# Editing a minibinder against an M67 family peptidase

The target is an M67 family peptidase from a Chloroflexota bacterium, possibly one domain of a larger protein. The site combines helical surface with neighbouring loops and mixes hydrophobic and charged side chains.

Target sequence: MLTIYTDLLRALEAHLEAAYPNEGAGLLLGVVGDGGKRVSAILTLENRWDGAEQYHRFLLTPQDMLRGEQEAARRGLDVIGIFHSHPDHPAEPSGFDREWALPWYSYLITTVAQGRATRSRSWLLKDDRSGYDEEAVQITEQRPPSTDHAPLEKA

Starting binder, 94 residues: MEELFEELRENIKEDDIIGAIKVVIEIFEESDDKEELYEAISEILSVLENKGVYGKKEYRPLYAQLHLYVKSKDLGFSYEEIEEVLDKIIELIK

Predicted complex (target, then binder):
Amino acid sequence: MLTIYTDLLRALEAHLEAAYPNEGAGLLLGVVGDGGKRVSAILTLENRWDGAEQYHRFLLTPQDMLRGEQEAARRGLDVIGIFHSHPDHPAEPSGFDREWALPWYSYLITTVAQGRATRSRSWLLKDDRSGYDEEAVQITEQRPPSTDHAPLEKA
Amino acid sequence: MEELFEELRENIKEDDIIGAIKVVIEIFEESDDKEELYEAISEILSVLENKGVYGKKEYRPLYAQLHLYVKSKDLGFSYEEIEEVLDKIIELIK
């Protein structure tokens, strides 16, 4: 199960809508517990590649992942997933998505229909890379601010 | 060049994963050809994946970085950054 706060879902949707008609992407930062994964922050990724080359390029670079791991560490979190959009297509993994996917990470895919985010579904690549299992998504209300950033510096 | 890849594959065949990773580091030090770097990392990824280390939290981000390095064919990582990832994997195997 992937749990995400409403404000974070809206923030990632806004980023994905702004990228339309191109695919947008970002990282899910959070914690792993007994009930699954909980998203506590997002890291949006800018499209640094030409739009025309996105169908030939990986959406996530090693530097993007390293930056995500560093940001997660500063907040006491982990990188737990990747989000991206399917402009005018279902929220289901493509053959391209499958080729590039990593096991264990949640892949939150959002349909952006004519510039508007409509549906988000989460997917887990099987360990043998043969396909995906759909992961249940639970949307929850915003938590108190002290848990949003998990910055654990104490005075 | 060819001799380093032969050594790499020999270490893999003998199940000497630490030795194999050290040869990959040598390839990074001696090669300026991005395709050789991708090939060397891909061989290590295949071995580690077959051993199922993706289920371990400590390996997961390191694997992700190496996997993305190969798949993106974008050398935004410096030699030092890749070496750090490889060194961390060696420490985890010990």

The binder faces the site mainly with its fourth helix. Nothing here comes from an experiment: structures and outcomes alike are computed. Each variant is built on, and compared with, the baseline, meaning the best design so far.

## 1. p.Ala64Asp

Binder Ala64, in helix 4, rests against target Met65, Leu102 and Tyr105. With aspartate there, the variant underperforms in silico and cannot be placed reliably on the target. Burying a carboxylate among these largely nonpolar side chains probably costs too much desolvation.

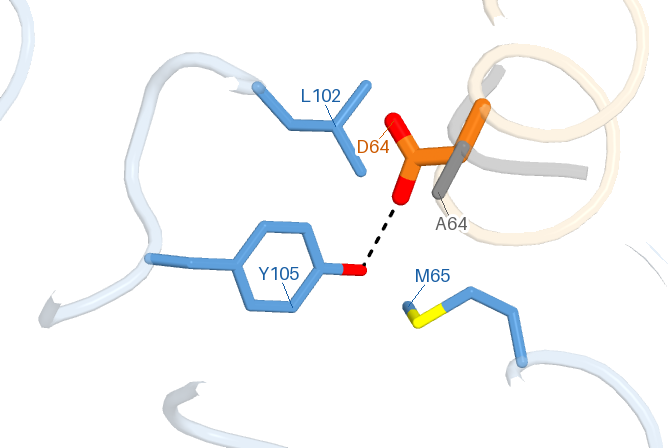
The p.Ala64Asp edit beside target Met65, Leu102 and Tyr105, with the old side chain gray, the new one orange and target residues blue. Here and below, any dashes link polar atoms that lie close in one sampled model; some don't hold up in repeat predictions, and the text doesn't count them.

## 2. p.Ile89Phe

Binder Ile89, in helix 5, has no consistent contact with the target. The modelled interface improves, and Phe89 enters the baseline. The ring only grazes target Leu66, but binder Val85 now meets that leucine, Tyr54 reaches target Asp127, and Gln65 hydrogen-bonds to the backbone of target Pro62. The benefit may be indirect, through the seating of the helices.

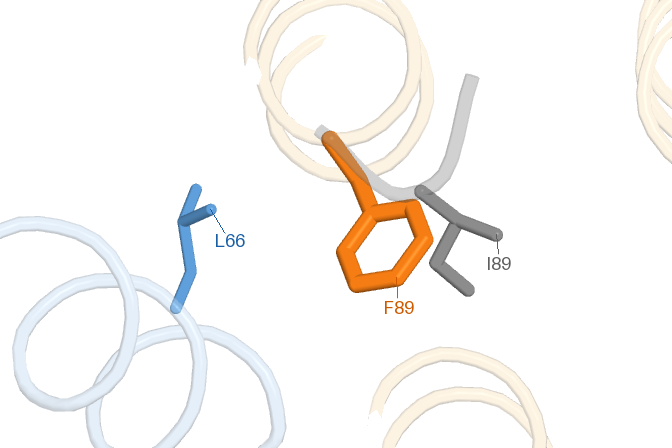
The p.Ile89Phe edit near target Leu66, with the old binder superimposed on the new pose.

## 3. p.Pro61Arg/p.Ala64Trp

In helix 4, binder Pro61 lies against target Glu69, and Ala64 occupies its hydrophobic patch. This variant underperforms badly in silico. Arg61 forms a salt bridge with Glu69 and Trp64 additionally reaches target Leu60 and Ile82, yet binder His67 loses its hydrogen bonds to the backbone of target Trp100 and Ala101. The indole may wedge the helix away, although the arginine could also be responsible.

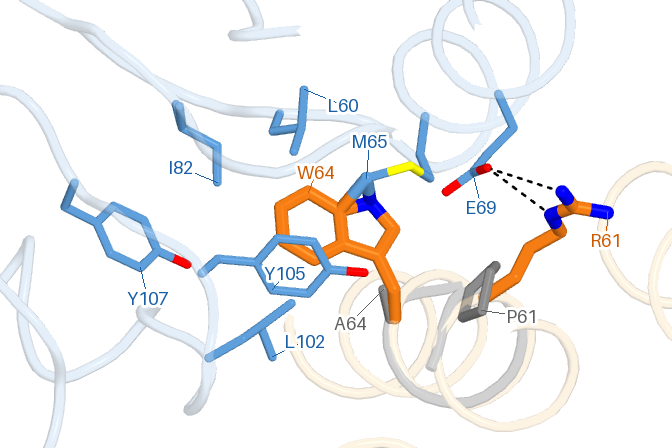
The p.Pro61Arg/p.Ala64Trp edits with target residues including Met65, Glu69, Leu102 and Tyr105.

## 4. p.Lys71Asn/p.Val85Ile

Binder Lys71, in helix 4, touches target Glu99 and Trp100 and hydrogen-bonds to the Glu99 backbone; Val85 contacts target Gln63 and Leu66. The modelled interface deteriorates. Asn71 scarcely reaches its neighbours, Ile85 has no persistent contact, and binder Gln65 and His67 each lose a hydrogen bond. The two edits' effects cannot be separated.

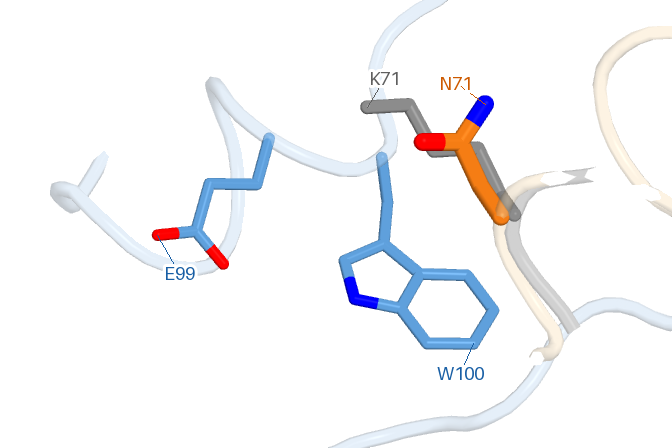
The p.Lys71Asn edit beside target Glu99 and Trp100.

## 5. p.His67Tyr/p.Lys71Asn

Binder His67 leans on target Leu102 and bonds to the backbone of Trp100 and Ala101, one helical turn from binder Lys71. The variant performs about level in silico, so the baseline stays. Tyr67 keeps Leu102 and hydrogen-bonds to target Arg129 and the Glu99 backbone, which Asn71 also engages. One polar network seems to replace another of similar value.

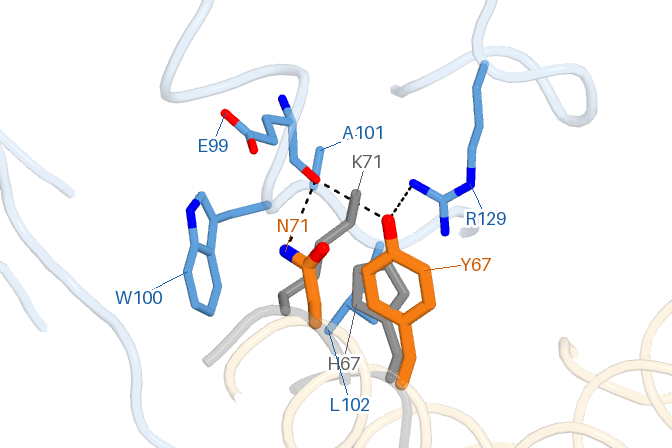
The p.His67Tyr/p.Lys71Asn edits with target Glu99, Trp100, Ala101, Leu102 and Arg129.

## 6. p.Pro61Ser/p.Gln65Arg/p.Lys71Ile

Along helix 4, binder Pro61 meets target Glu69, Gln65 bonds to the target Pro62 backbone, and Lys71 bonds to that of Glu99. The variant underperforms in silico. Ser61 makes only glancing contact, Arg65 spreads over target Pro62, Met65 and Leu66, and Ile71 retains just target Trp100. Both of those hydrogen bonds go, and binder Ala64 and Leu68 lose some packing, which together may explain the decline.

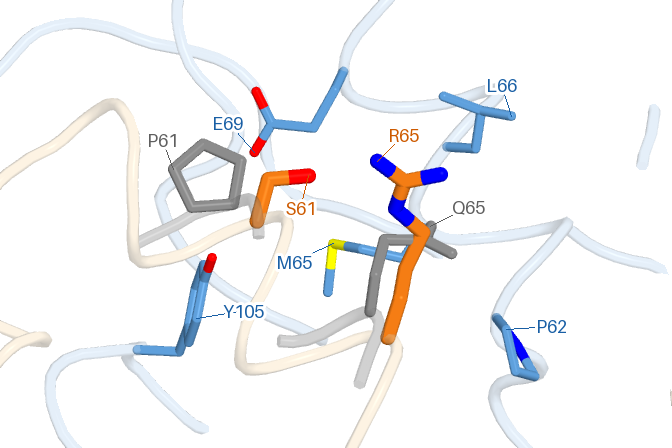
The p.Pro61Ser/p.Gln65Arg edits with target Pro62, Met65, Leu66, Glu69 and Tyr105.

## 7. p.Arg60Ser/p.Ala64Pro/p.Leu75Val

Binder Arg60, in helix 4, lies across target Trp104 and Tyr105, Ala64 sits in the hydrophobic patch, and loop residue Leu75 touches target Leu59. The modelled interface deteriorates sharply, leaving no dependable pose. Proline can disrupt a helix and serine lacks arginine's reach, so there is more than one plausible cause.

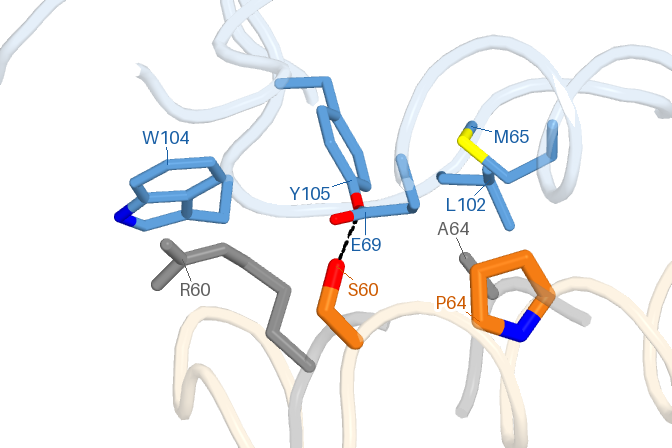
The p.Arg60Ser/p.Ala64Pro edits with target residues including Met65, Leu102, Trp104 and Tyr105.

## 8. p.His67Trp/p.Lys71Met/p.Leu92Arg

Binder His67 and Lys71 engage the target's Glu99–Leu102 stretch, while Leu92, in helix 5, touches target Glu69 and Gln70. The variant outperforms the baseline in silico, and all three edits carry forward. Trp67 spans target Leu102 and Arg129 and bonds to the Trp100 backbone, Met71 rests on Trp100, and Arg92 has no regular partner. Binder Glu81 also gains a hydrogen bond to target Gln63. The broader ring may help, but its share is not isolated.

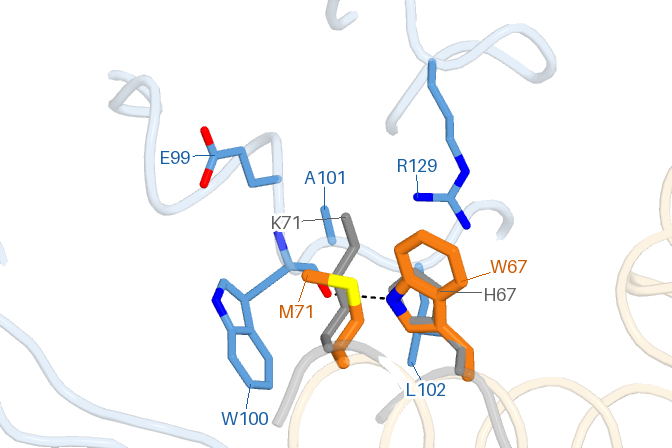
The p.His67Trp/p.Lys71Met edits with target residues including Trp100, Leu102 and Arg129.

## 9. p.Arg60Leu

In this baseline, binder Arg60 forms a salt bridge with target Asp78 besides covering Trp104 and Tyr105. The modelled interface deteriorates. Leucine keeps both aromatic contacts but cannot pair with Asp78, and binder Tyr54 and Tyr63 lose target Asp127 and Pro103, respectively. Hydrophobic contact alone appears insufficient here.

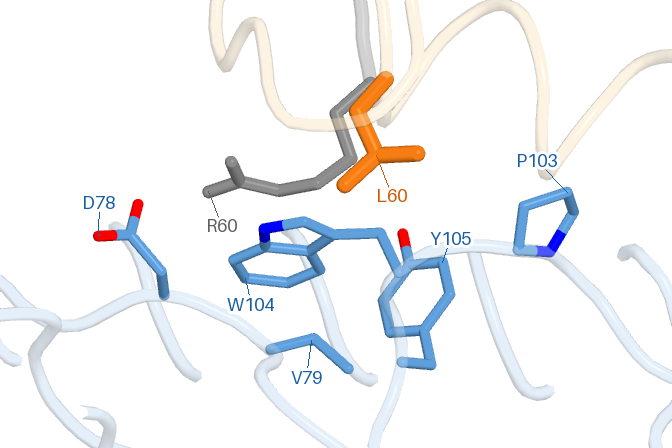
The p.Arg60Leu edit with target residues including Asp78, Trp104 and Tyr105.

## 10. p.Arg60Lys/p.Ser72Lys

Binder Arg60 links target Asp78 and the two aromatics; Ser72, farther along helix 4, touches target Trp100. In silico, the variant underperforms by a wide margin. Lys60 keeps the aromatics but switches to target Glu69 and the Val79 backbone. Lys72 still meets Trp100, while binder Trp67 loses its hydrogen bond there. Charge alone may not replace arginine's geometry, though Lys72 could share the blame.

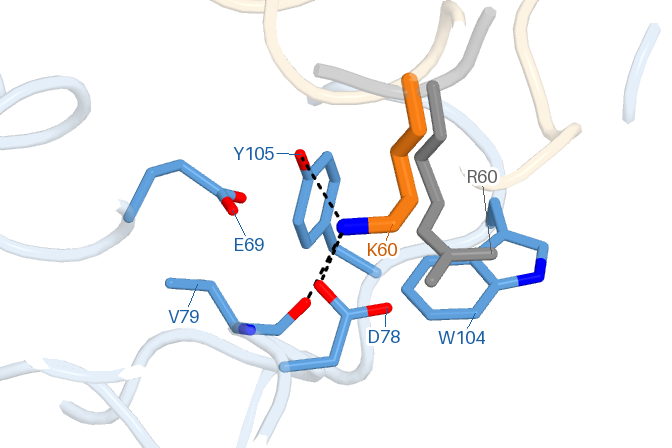
The p.Arg60Lys edit with target Glu69, Asp78, Val79, Trp104 and Tyr105.

## 11. p.Trp67Tyr/p.Met71Asn

Binder Trp67 contacts target Leu102, Arg129 and the Trp100 backbone, and Met71 lies on Trp100. The modelled interface is essentially unchanged, and the baseline stands. Both new residues bond to the target Glu99 backbone, and Tyr67 also bonds to Arg129. This pair has now matched two successive baselines, hinting that Arg92 contributed to variant 8's gain, for reasons its contacts do not reveal.

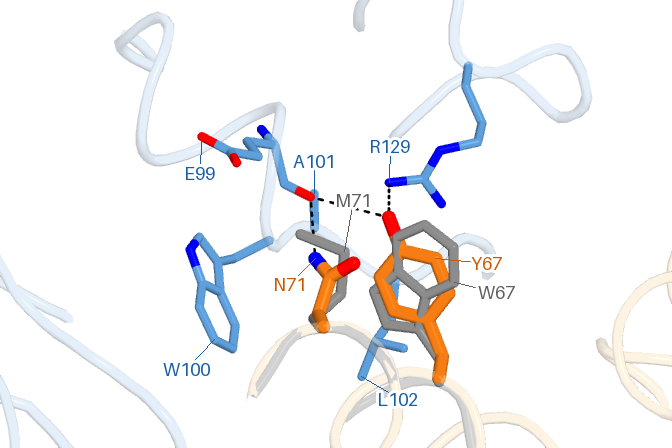
The p.Trp67Tyr/p.Met71Asn edits with target Glu99, Trp100, Ala101, Leu102 and Arg129.

## 12. p.Arg60Trp

This edit puts an indole where binder Arg60 meets target Asp78, Trp104 and Tyr105. The variant underperforms severely in silico, with no trustworthy placement. A rigid, uncharged ring probably cannot follow the path of the flexible arginine, even with aromatic neighbours available.

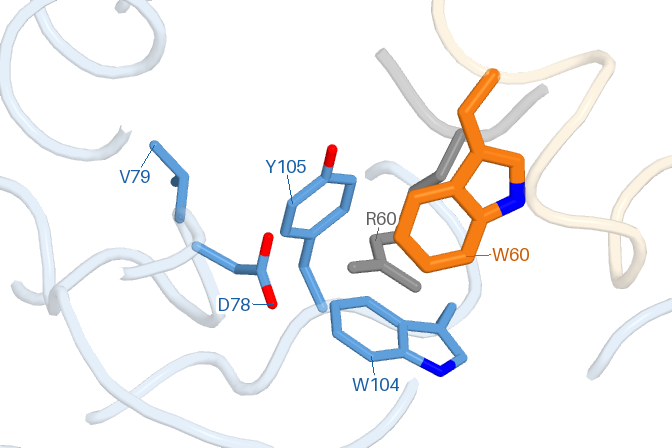
The p.Arg60Trp variant superimposed on the earlier design's pose, with target Asp78, Val79, Trp104 and Tyr105.

## 13. p.Tyr69Asn

Binder Tyr69, in helix 4, sits against target Pro62. The edit makes no appreciable difference in silico and is not kept. Asparagine still touches the proline, suggesting that this position does not need a ring.

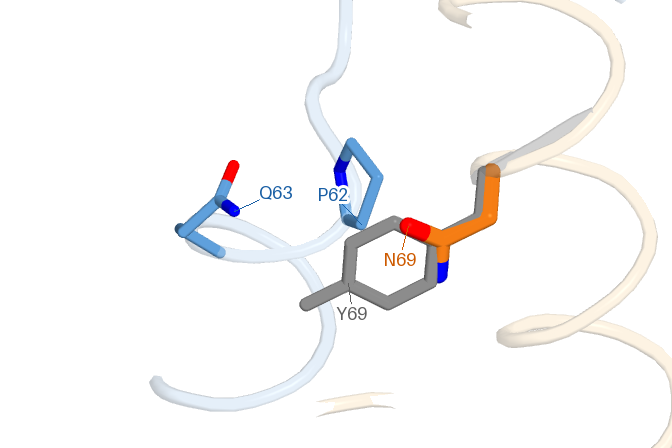
The p.Tyr69Asn edit near target Pro62 and Gln63.

## 14. p.Ile41Phe/p.Met71Asn

Binder Ile41, in helix 3, makes no lasting target contact, while Met71 touches target Trp100. The modelled interface improves, and both edits join the baseline. Phe41 likewise has no target partner, and Asn71 stays on Trp100. Binder Trp67 gains packing against Trp100 and Glu81 against target Leu66, though binder Tyr63 loses target Leu102 and Arg129. Asn71 has accompanied mixed outcomes, so Phe41 may be adjusting the binder's own packing; the contacts leave this open.

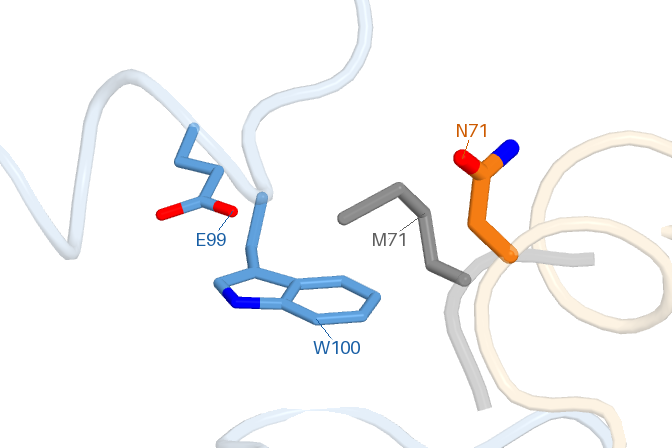
The p.Met71Asn edit beside target Glu99 and Trp100.

## 15. p.Asn71Glu/p.Glu81Leu

Binder Asn71 contacts target Trp100, and Glu81, in helix 5, hydrogen-bonds to target Gln63 and touches Leu66. This variant underperforms in silico. Glu71 keeps Trp100, while Leu81 touches both former partners without the hydrogen bond. That loss could matter, as could placing a negative charge near target Glu99.

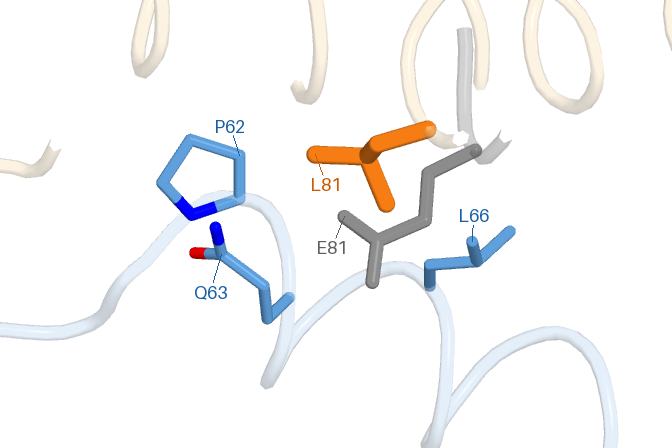
The p.Glu81Leu edit with target Pro62, Gln63 and Leu66.

## 16. p.Gly55Lys/p.Tyr69Thr

Binder Gly55, in the loop before helix 4, just brushes target Trp104, and Tyr69 rests on target Pro62. The variant outperforms in silico, so both edits are retained. Lys55 lies along Trp104 and forms a salt bridge with target Asp127, which binder Tyr54 releases; Thr69 hardly reaches Pro62. Lysine's hydrocarbon stem and charged tip suit this aromatic and acidic pair, making it the likelier contributor, although it is not tested alone.

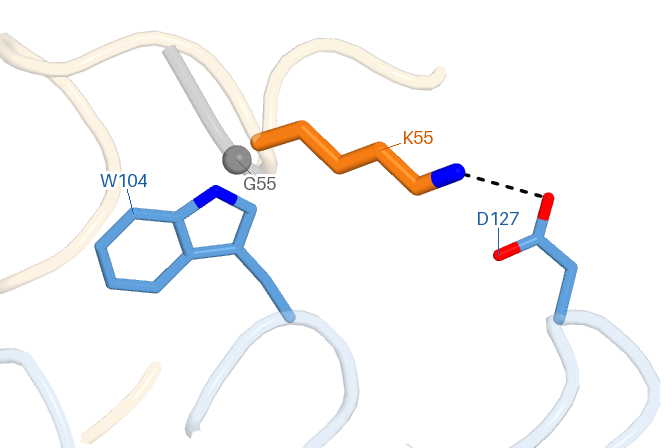
The p.Gly55Lys edit with target Trp104 and Asp127.

## The final design

Variant 16 is the best overall, carrying p.Ile41Phe/p.Gly55Lys/p.His67Trp/p.Tyr69Thr/p.Lys71Asn/p.Ile89Phe/p.Leu92Arg. It far outperforms the starting binder in silico, and its interface is predicted with confidence.

Final sequence: MEELFEELRENIKEDDIIGAIKVVIEIFEESDDKEELYEAFSEILSVLENKGVYKKKEYRPLYAQLWLTVNSKDLGFSYEEIEEVLDKFIERIK

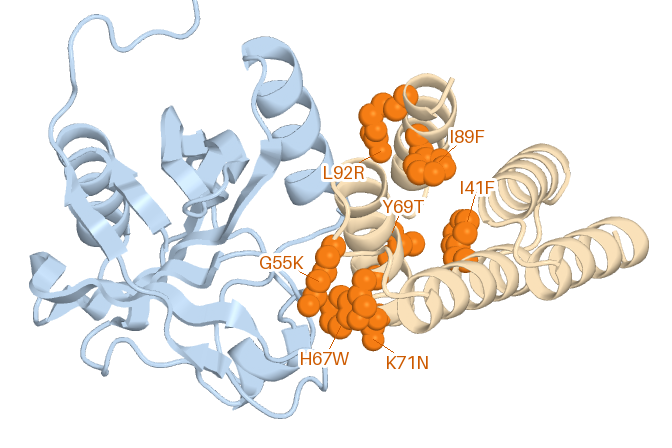
The final complex, with the target pale blue, the binder pale orange and side chains that differ from the start as orange spheres.

## What this target wants from a binder

The predictions favor a helix with a small, nonpolar residue at binder position 64, against target Met65, Leu102 and Tyr105. Binder Leu68 and Phe77, never edited, extend the hydrophobic contact around target Pro62. Position 67 accommodates an aromatic that can hydrogen-bond, with tryptophan or tyrosine reaching both target Leu102 and Arg129.

Beside target Trp104, the models favor arginine at binder position 60. Every variant replacing it fares worse, although its Asp78 salt bridge is absent from the final model, where binder Lys57 pairs with that aspartate. Lysine at binder position 55 appears to suit target Trp104 and Asp127.

Binder positions 69 and 71 look more tolerant, while Pro61, Gln65 and Glu81 are worth keeping provisionally, since they are changed only in combinations that underperform. Phe89 shows that an edit with little direct contact can still improve the prediction.

The predictions argue against charge, bulk or proline at binder position 64, against replacing Arg60, and against assuming that a new salt bridge or a larger side chain will compensate for disturbed contacts elsewhere.